# Designing an antibody Fv against a Chitinophaga lipocalin-like domain-containing protein

Target sequence: MKKLMTSFLALTILAFVSCKKDHDDVPTPAGIAGTYTLYEVEQYNPPSTHALPNDEGEHGKLIVTVSSETAAKVQLLLYKNDQKEADETFDCKIGKDADGDIFLTTVDDNKNAAYFFDNEVDFYAVPGFRLGDRK

Starting Fv, numbered sequentially along each chain: VH: EVKLVESGGGLGQPGGSLRLSCATSGFTLSFNTMNWARQPPGKALEWLGFIRNYYGEDTTEYSASVKGRFTISRDNSQGILYLQMNTLRAEDSATYYCARNRRRSIAYWGQGTSVTVSS VL: DVLMTQTPLSLPVSLGDQASISCRFSQSLLQSSGNNYIEWYLQKSGQSPKLLIYKASNRASGVPDRFSGSGSGTDFTLKISRVEAEDLGVYYCFQQTHRPYTFGGGTKLEIK

All structures and binding effects here are computed estimates that would need experimental confirmation.

## 1. Heavy Y54I

What does heavy Y54I do to predicted binding? Nothing notable, so the starting design remains the current lead.

In CDR-H2, heavy Tyr54 only grazes target Lys111 and Asn112, and isoleucine makes no lasting contact. The ring probably contributes little in this pose.

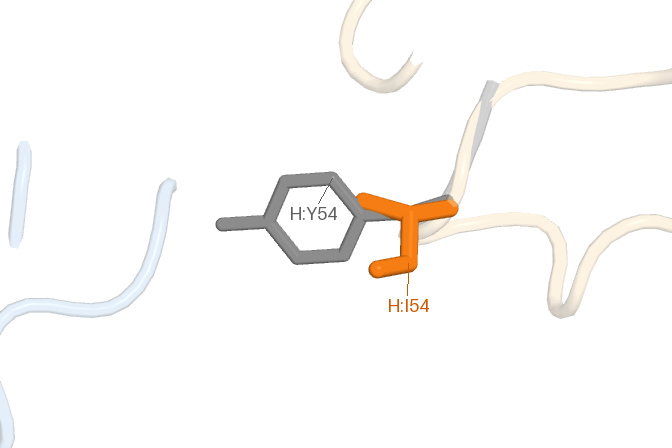
Heavy Y54I, with the old binder overlaid on the new pose and no target residue near enough to draw; close-ups show old side chains gray, new ones orange and target residues blue. Only one of the repeated predictions is pictured each time, with dashes for its possible hydrogen bonds; the text follows the consensus of the predictions, so the two can differ.

## 2. Light S33F/N58V

If you tried light S33F/N58V, what outcome would you anticipate? Essentially no change in predicted binding, and the current lead stays.

Like serine, light Phe33 in CDR-L1 rests on target Tyr39 and hydrogen-bonds to Arg134 through its backbone. It adds packing on target Thr37 and Arg134. In CDR-L2, light Val58 trades a glancing contact with target Asp118 for packing on His23. These extra contacts bring no net benefit.

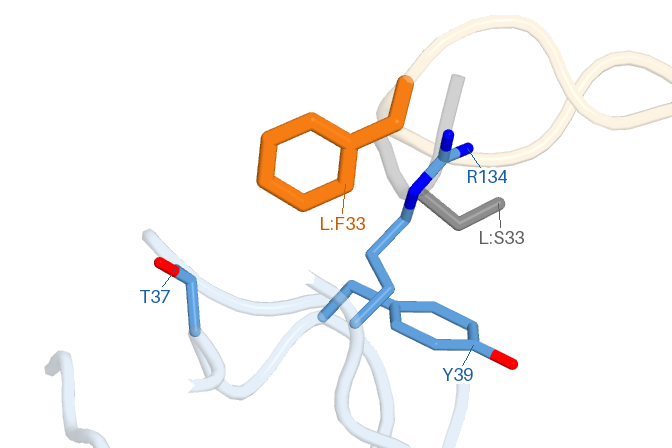
Light S33F with target Thr37, Tyr39 and Arg134.

## 3. Heavy N53S/Y55F/R103Y

Is heavy N53S/Y55F/R103Y a better binder than the current lead? Yes, it is predicted to bind better and becomes the lead.

The pose shifts. In CDR-H3, heavy Arg103 pairs with target Asp101 and packs on Phe117. Tyrosine gives up the salt bridge but lies against target Phe116, Phe117, Glu120 and Asp122, hydrogen-bonding to the last. In CDR-H2, heavy Ser53 loses asparagine's hydrogen bond to target Tyr124, while heavy Phe55 adds target Tyr115 to its contacts with Asn112 and Tyr124. Broader aromatic packing may explain the gain, though this candidate cannot separate the substitutions.

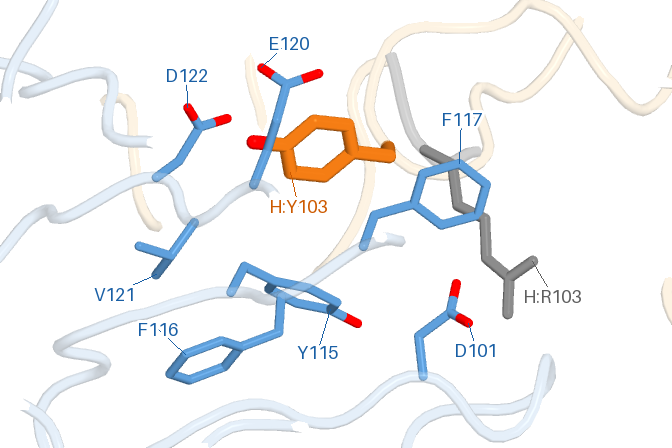
Heavy R103Y with target residues including Asp101, Phe116, Phe117, Glu120 and Asp122.

## 4. Heavy S105A

Would dropping heavy S105A from the panel mean missing a better binder? No, predicted binding falls sharply, so it is dropped.

Neither serine nor alanine at this CDR-H3 position holds a target contact. Nearby, however, heavy Tyr103 loses target Glu120 and Asp122, and heavy Arg102 leaves target Phe117 while regaining a salt bridge to Asp99. The serine hydroxyl may help shape the loop.

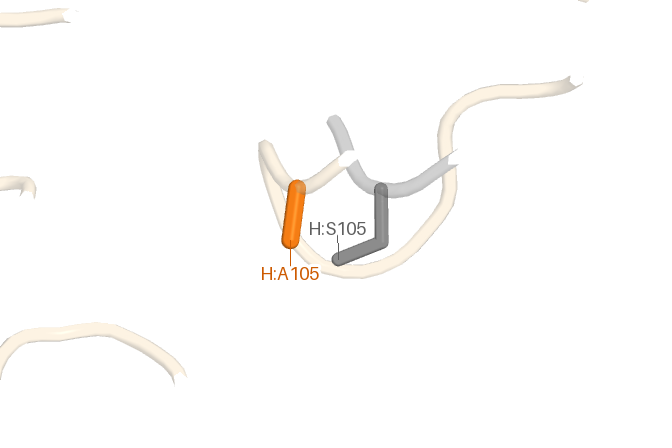
Heavy S105A, with no target residue near enough to draw.

## 5. Heavy Y103R

What does heavy Y103R do to binding? The prediction is weaker binding, so tyrosine stays.

Arginine forms salt bridges with target Asp101 and Asp118 and reaches Asp24 and Asp25. It keeps target Phe117 but abandons Phe116, Glu120 and Asp122, while heavy Arg102 and light Tyr54 both come off Phe117. This reversal isolates a benefit of tyrosine in this background, plausibly from better packing around target Phe117.

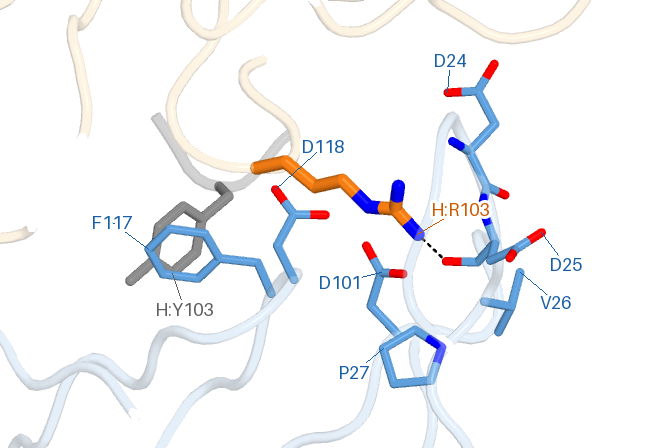
Heavy Y103R with target residues including Asp24, Asp25, Asp101, Phe117 and Asp118.

## 6. Light S33H

What would you anticipate from light S33H? About the same predicted binding, leaving the current lead in place.

Histidine keeps serine's packing on target Tyr39 and its backbone hydrogen bond to Arg134, adding some packing on that arginine. Serine, phenylalanine and histidine all preserve these contacts, suggesting that the side chain matters little here.

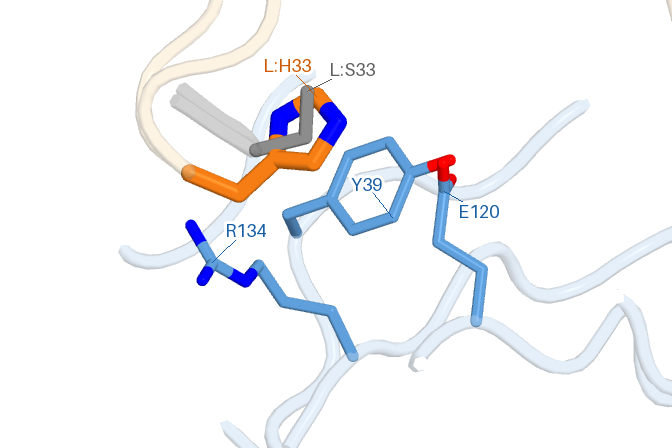
Light S33H with target Tyr39, Glu120 and Arg134.

## 7. Heavy Y103L

Heavy Y103L binds better than the current lead: agree or disagree? Disagree; it is predicted to bind far worse and is set aside.

Leucine packs on target Tyr115 and Phe117 but loses Phe116, Glu120 and the hydrogen bond to Asp122. Tyrosine and arginine both offer longer reach and a polar tip, which probably suit a patch mixing rings with carboxylates.

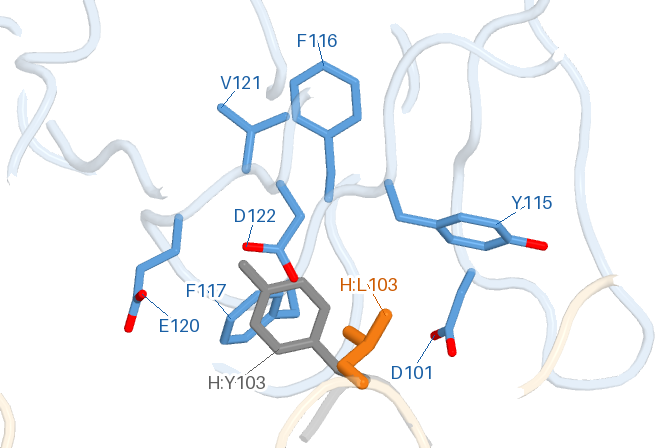
Heavy Y103L with target residues including Tyr115, Phe116, Phe117, Glu120 and Asp122.

## 8. Heavy T59E/R100I and light K55G

Would skipping heavy T59E/R100I with light K55G cost us a better binder? No, the candidate is predicted to be far worse and is discarded.

It yields no reliable pose, so its contacts are unknown. In the current lead, heavy Thr59 (CDR-H2) packs on target Tyr44, heavy Arg100 (CDR-H3) pairs with target Asp99, and light Lys55 (CDR-L2) pairs with target Asp118 and Glu120. Removing two positive charges and adding a negative one likely suits this acidic surface poorly, though no single substitution can be blamed.

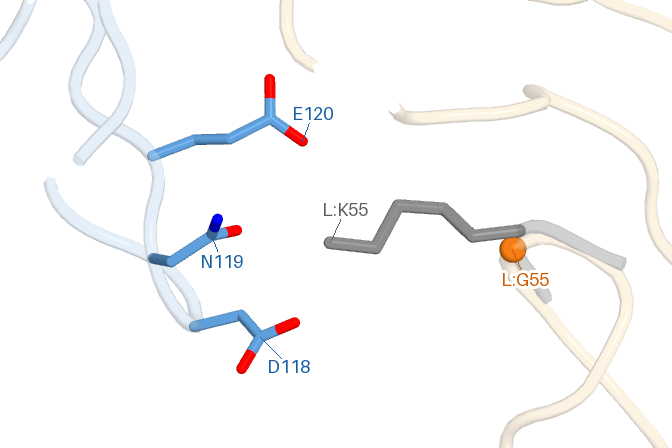
Light K55G, overlaid on the earlier design's pose, with target Asp118, Asn119 and Glu120.

## 9. Heavy F27M

How does heavy F27M affect binding? It weakens predicted binding, so phenylalanine stays.

Both side chains at this CDR-H1 position merely brush target Ala98, and heavy Tyr103 even gains a hydrogen bond to target Glu120. The contacts do not explain the decline.

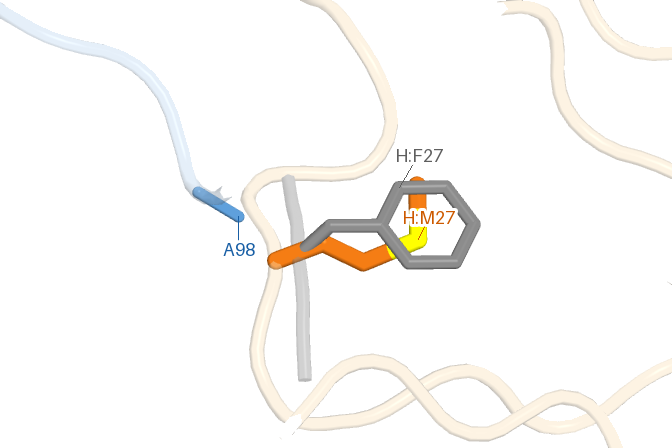
Heavy F27M with target Ala98.

## 10. Heavy N32K

If you tried heavy N32K, what would you expect? An improvement in predicted binding, making this the current lead.

In CDR-H1, heavy Asn32 scarcely reaches target Asp97. Lysine is longer and positively charged, and it forms salt bridges with both target Asp97 and Asp99. This charge match is the likely source of the gain, even though heavy Tyr108 stops packing on target Asp99.

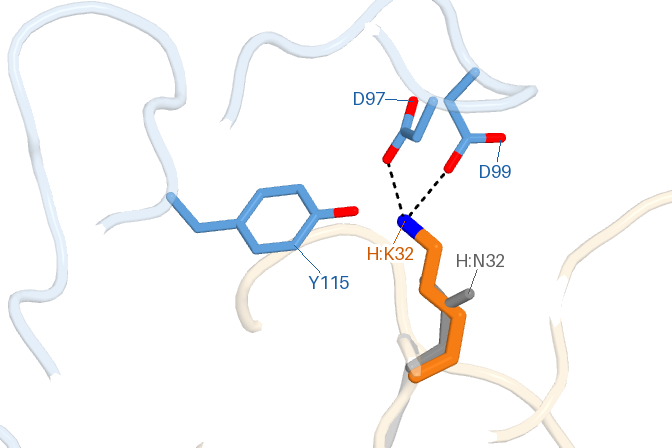
Heavy N32K with target Asp97, Asp99 and Tyr115.

## 11. Heavy R52N/R102L

Does heavy R52N/R102L outperform the current lead? No, its predicted binding is much weaker, and both arginines stay.

Heavy Arg52 in CDR-H2 pairs with target Glu42 and packs on Tyr44; asparagine holds neither. Heavy Arg102 in CDR-H3 engages target Asp99, Asp101 and Phe117, whereas leucine only skims Asp101 and Tyr115. The pose shifts, and heavy Lys32 loses its bridge to target Asp99. The arginines probably act as anchors, but their separate contributions are unresolved.

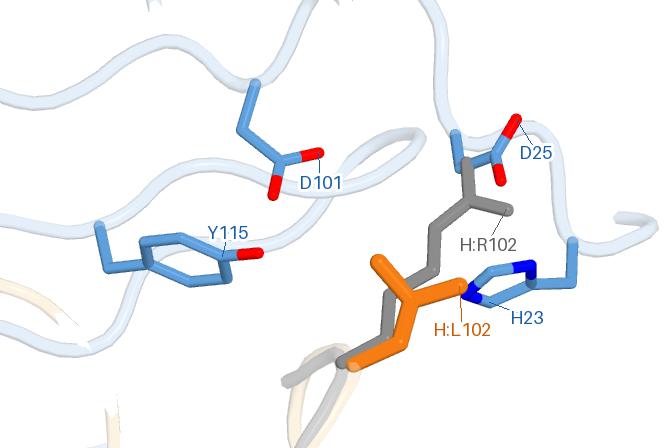
Heavy R102L, with the old binder overlaid on the new pose, and target His23, Asp25, Asp101 and Tyr115.

## 12. Heavy F55I

Would leaving out heavy F55I mean overlooking a better binder? No, predicted binding declines, so it is left out.

Isoleucine retains target Asn112 and Tyr124 but loses Tyr115, and heavy Phe31 comes off target Phe103. A flat ring seems to span this aromatic patch better than a shorter, branched side chain.

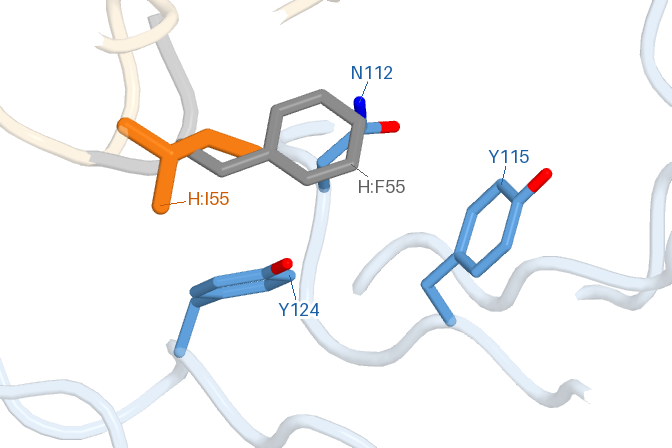
Heavy F55I with target Asn112, Tyr115 and Tyr124.

## 13. Light Q31R/S32G

What does light Q31R/S32G do to binding? It strengthens predicted binding, and the pair is carried forward.

In CDR-L1, light Arg31 turns glutamine's hydrogen bond with target Glu40 into a salt bridge, despite sitting near the positive target Arg130. Light Ser32 hydrogen-bonds to the backbone of target Tyr39 and Leu52; glycine instead takes over light Ser33's backbone bond to target Arg134. The new charge pair, glycine's flexibility or both could be responsible.

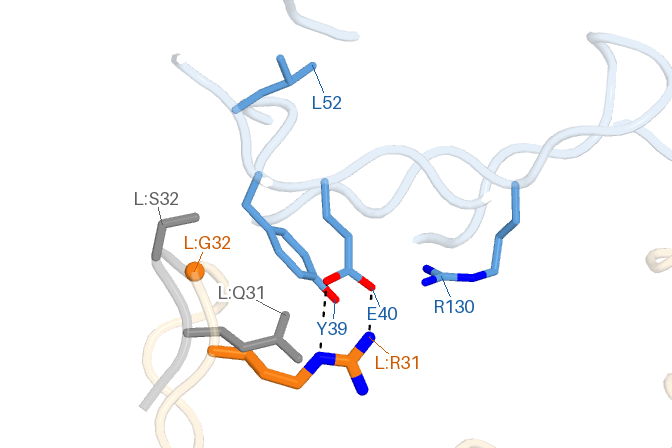
Light Q31R/S32G with target Tyr39, Glu40, Leu52 and Arg130.

## 14. Heavy N101D/Y103R

What outcome would you anticipate for heavy N101D/Y103R? Essentially unchanged predicted binding, so the current lead stands.

Heavy position 101 in CDR-H3 has no stable target contact before or after. In a shifted pose, heavy Arg103 keeps target Phe117 but exchanges Glu120 and Asp122 for a salt bridge to Asp118 and hydrogen bonds to the Asp24 and Asp25 backbone. Heavy Lys32 also gains target Asp101. Arginine's earlier cost therefore seems to depend on context, whether heavy Asp101 or the substitutions adopted since.

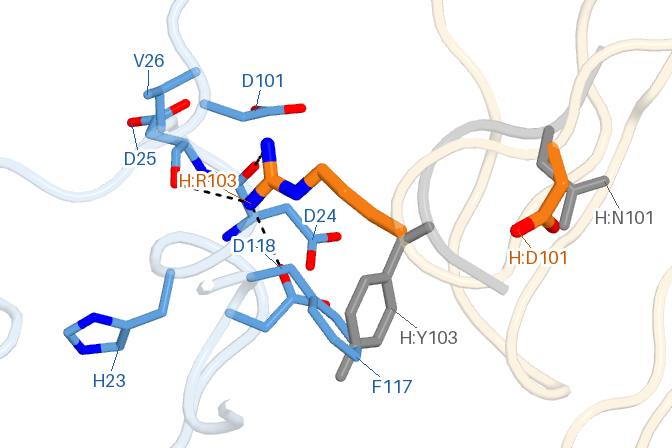
Heavy N101D/Y103R, with the old binder overlaid on the new pose, and target residues including Asp24, Asp25, Phe117 and Asp118.

## 15. Heavy G56R and light Y54D

Heavy G56R with light Y54D beats the current lead: agree or disagree? Disagree; predicted binding is worse, and neither is kept.

In CDR-H2, heavy Gly56 hardly meets target Tyr44 and Tyr124. Arginine packs on both and pairs with target Glu42, but it approaches Arg130, and heavy Arg52 loses target Tyr44. In the framework, light Asp54 forfeits tyrosine's packing on target Phe117 and adds negative charge facing an acidic partner. Either substitution could outweigh the new salt bridge.

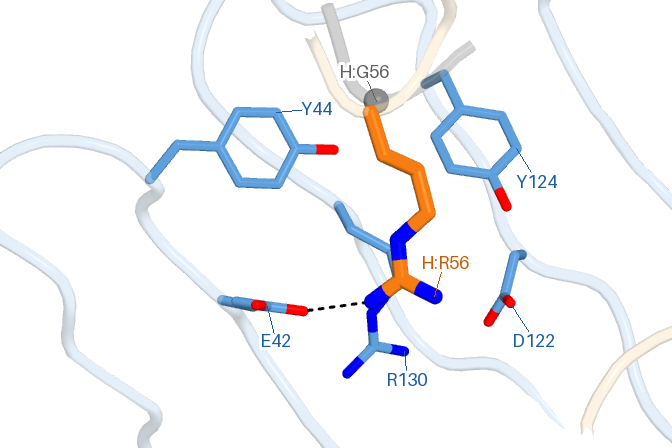
Heavy G56R with target Glu42, Tyr44, Asp122, Tyr124 and Arg130.

## 16. Heavy F31L/Y54T

Would dropping heavy F31L/Y54T mean missing a better binder? Yes, it is predicted to bind better and becomes the current lead.

In CDR-H1, heavy Leu31 keeps phenylalanine's packing on target Phe103 and adds Asp97. Heavy Thr54 retains the backbone hydrogen bond that tyrosine now makes to target Asn112 and replaces ring packing with a further hydrogen bond. Heavy Phe55 also gains target Ala114. The smaller side chains may let the loops settle more snugly, though neither is tested alone.

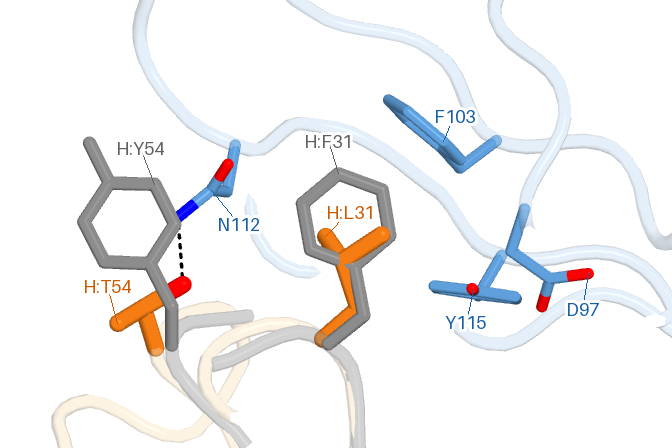
Heavy F31L/Y54T, with the old binder overlaid on the new pose, and target Asp97, Phe103, Asn112 and Tyr115.

## What this target wants from a binder

The best design carries heavy F31L/N32K/N53S/Y54T/Y55F/R103Y and light Q31R/S32G. It is predicted to bind far better than the start, with a confidently modelled interface.

Final sequence: VH: EVKLVESGGGLGQPGGSLRLSCATSGFTLSLKTMNWARQPPGKALEWLGFIRSTFGEDTTEYSASVKGRFTISRDNSQGILYLQMNTLRAEDSATYYCARNRYRSIAYWGQGTSVTVSS VL: DVLMTQTPLSLPVSLGDQASISCRFSQSLLRGSGNNYIEWYLQKSGQSPKLLIYKASNRASGVPDRFSGSGSGTDFTLKISRVEAEDLGVYYCFQQTHRPYTFGGGTKLEIK

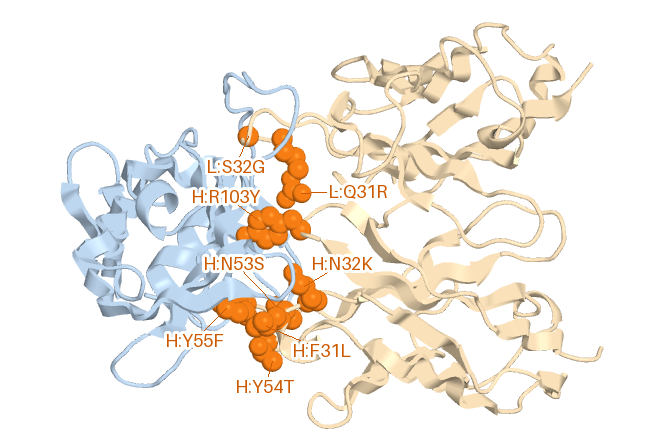
The final complex, with the target pale blue, the binder pale orange and side chains that differ from the start as orange spheres.

The predictions favor long, positive side chains facing the target's acidic groups. Heavy Lys32, Arg100 and Arg102 cover the target's Asp97, Asp99 and Asp101 cluster. Heavy Arg52 and light Arg99 meet target Glu42, light Arg31 meets target Glu40, light Lys55 meets target Asp118, and heavy Arg104 meets target Glu120 and Asp122.

They also favor rings against the target's aromatic patches: phenylalanine at heavy 55 for target Tyr115 and Tyr124, and tyrosine at heavy 103 for target Phe117, although arginine can serve there in some contexts. Leucine at heavy 31 and threonine at heavy 54 work as a pair beside target Phe103 and Asn112, while light 33 tolerates varied side chains.

The predictions argue against stripping out the positive anchors, placing aliphatic residues at heavy 55 or 103, or assuming that an extra salt bridge guarantees a gain. They also favor keeping heavy Ser105 and Phe27, which matter despite having little or no contact with the target.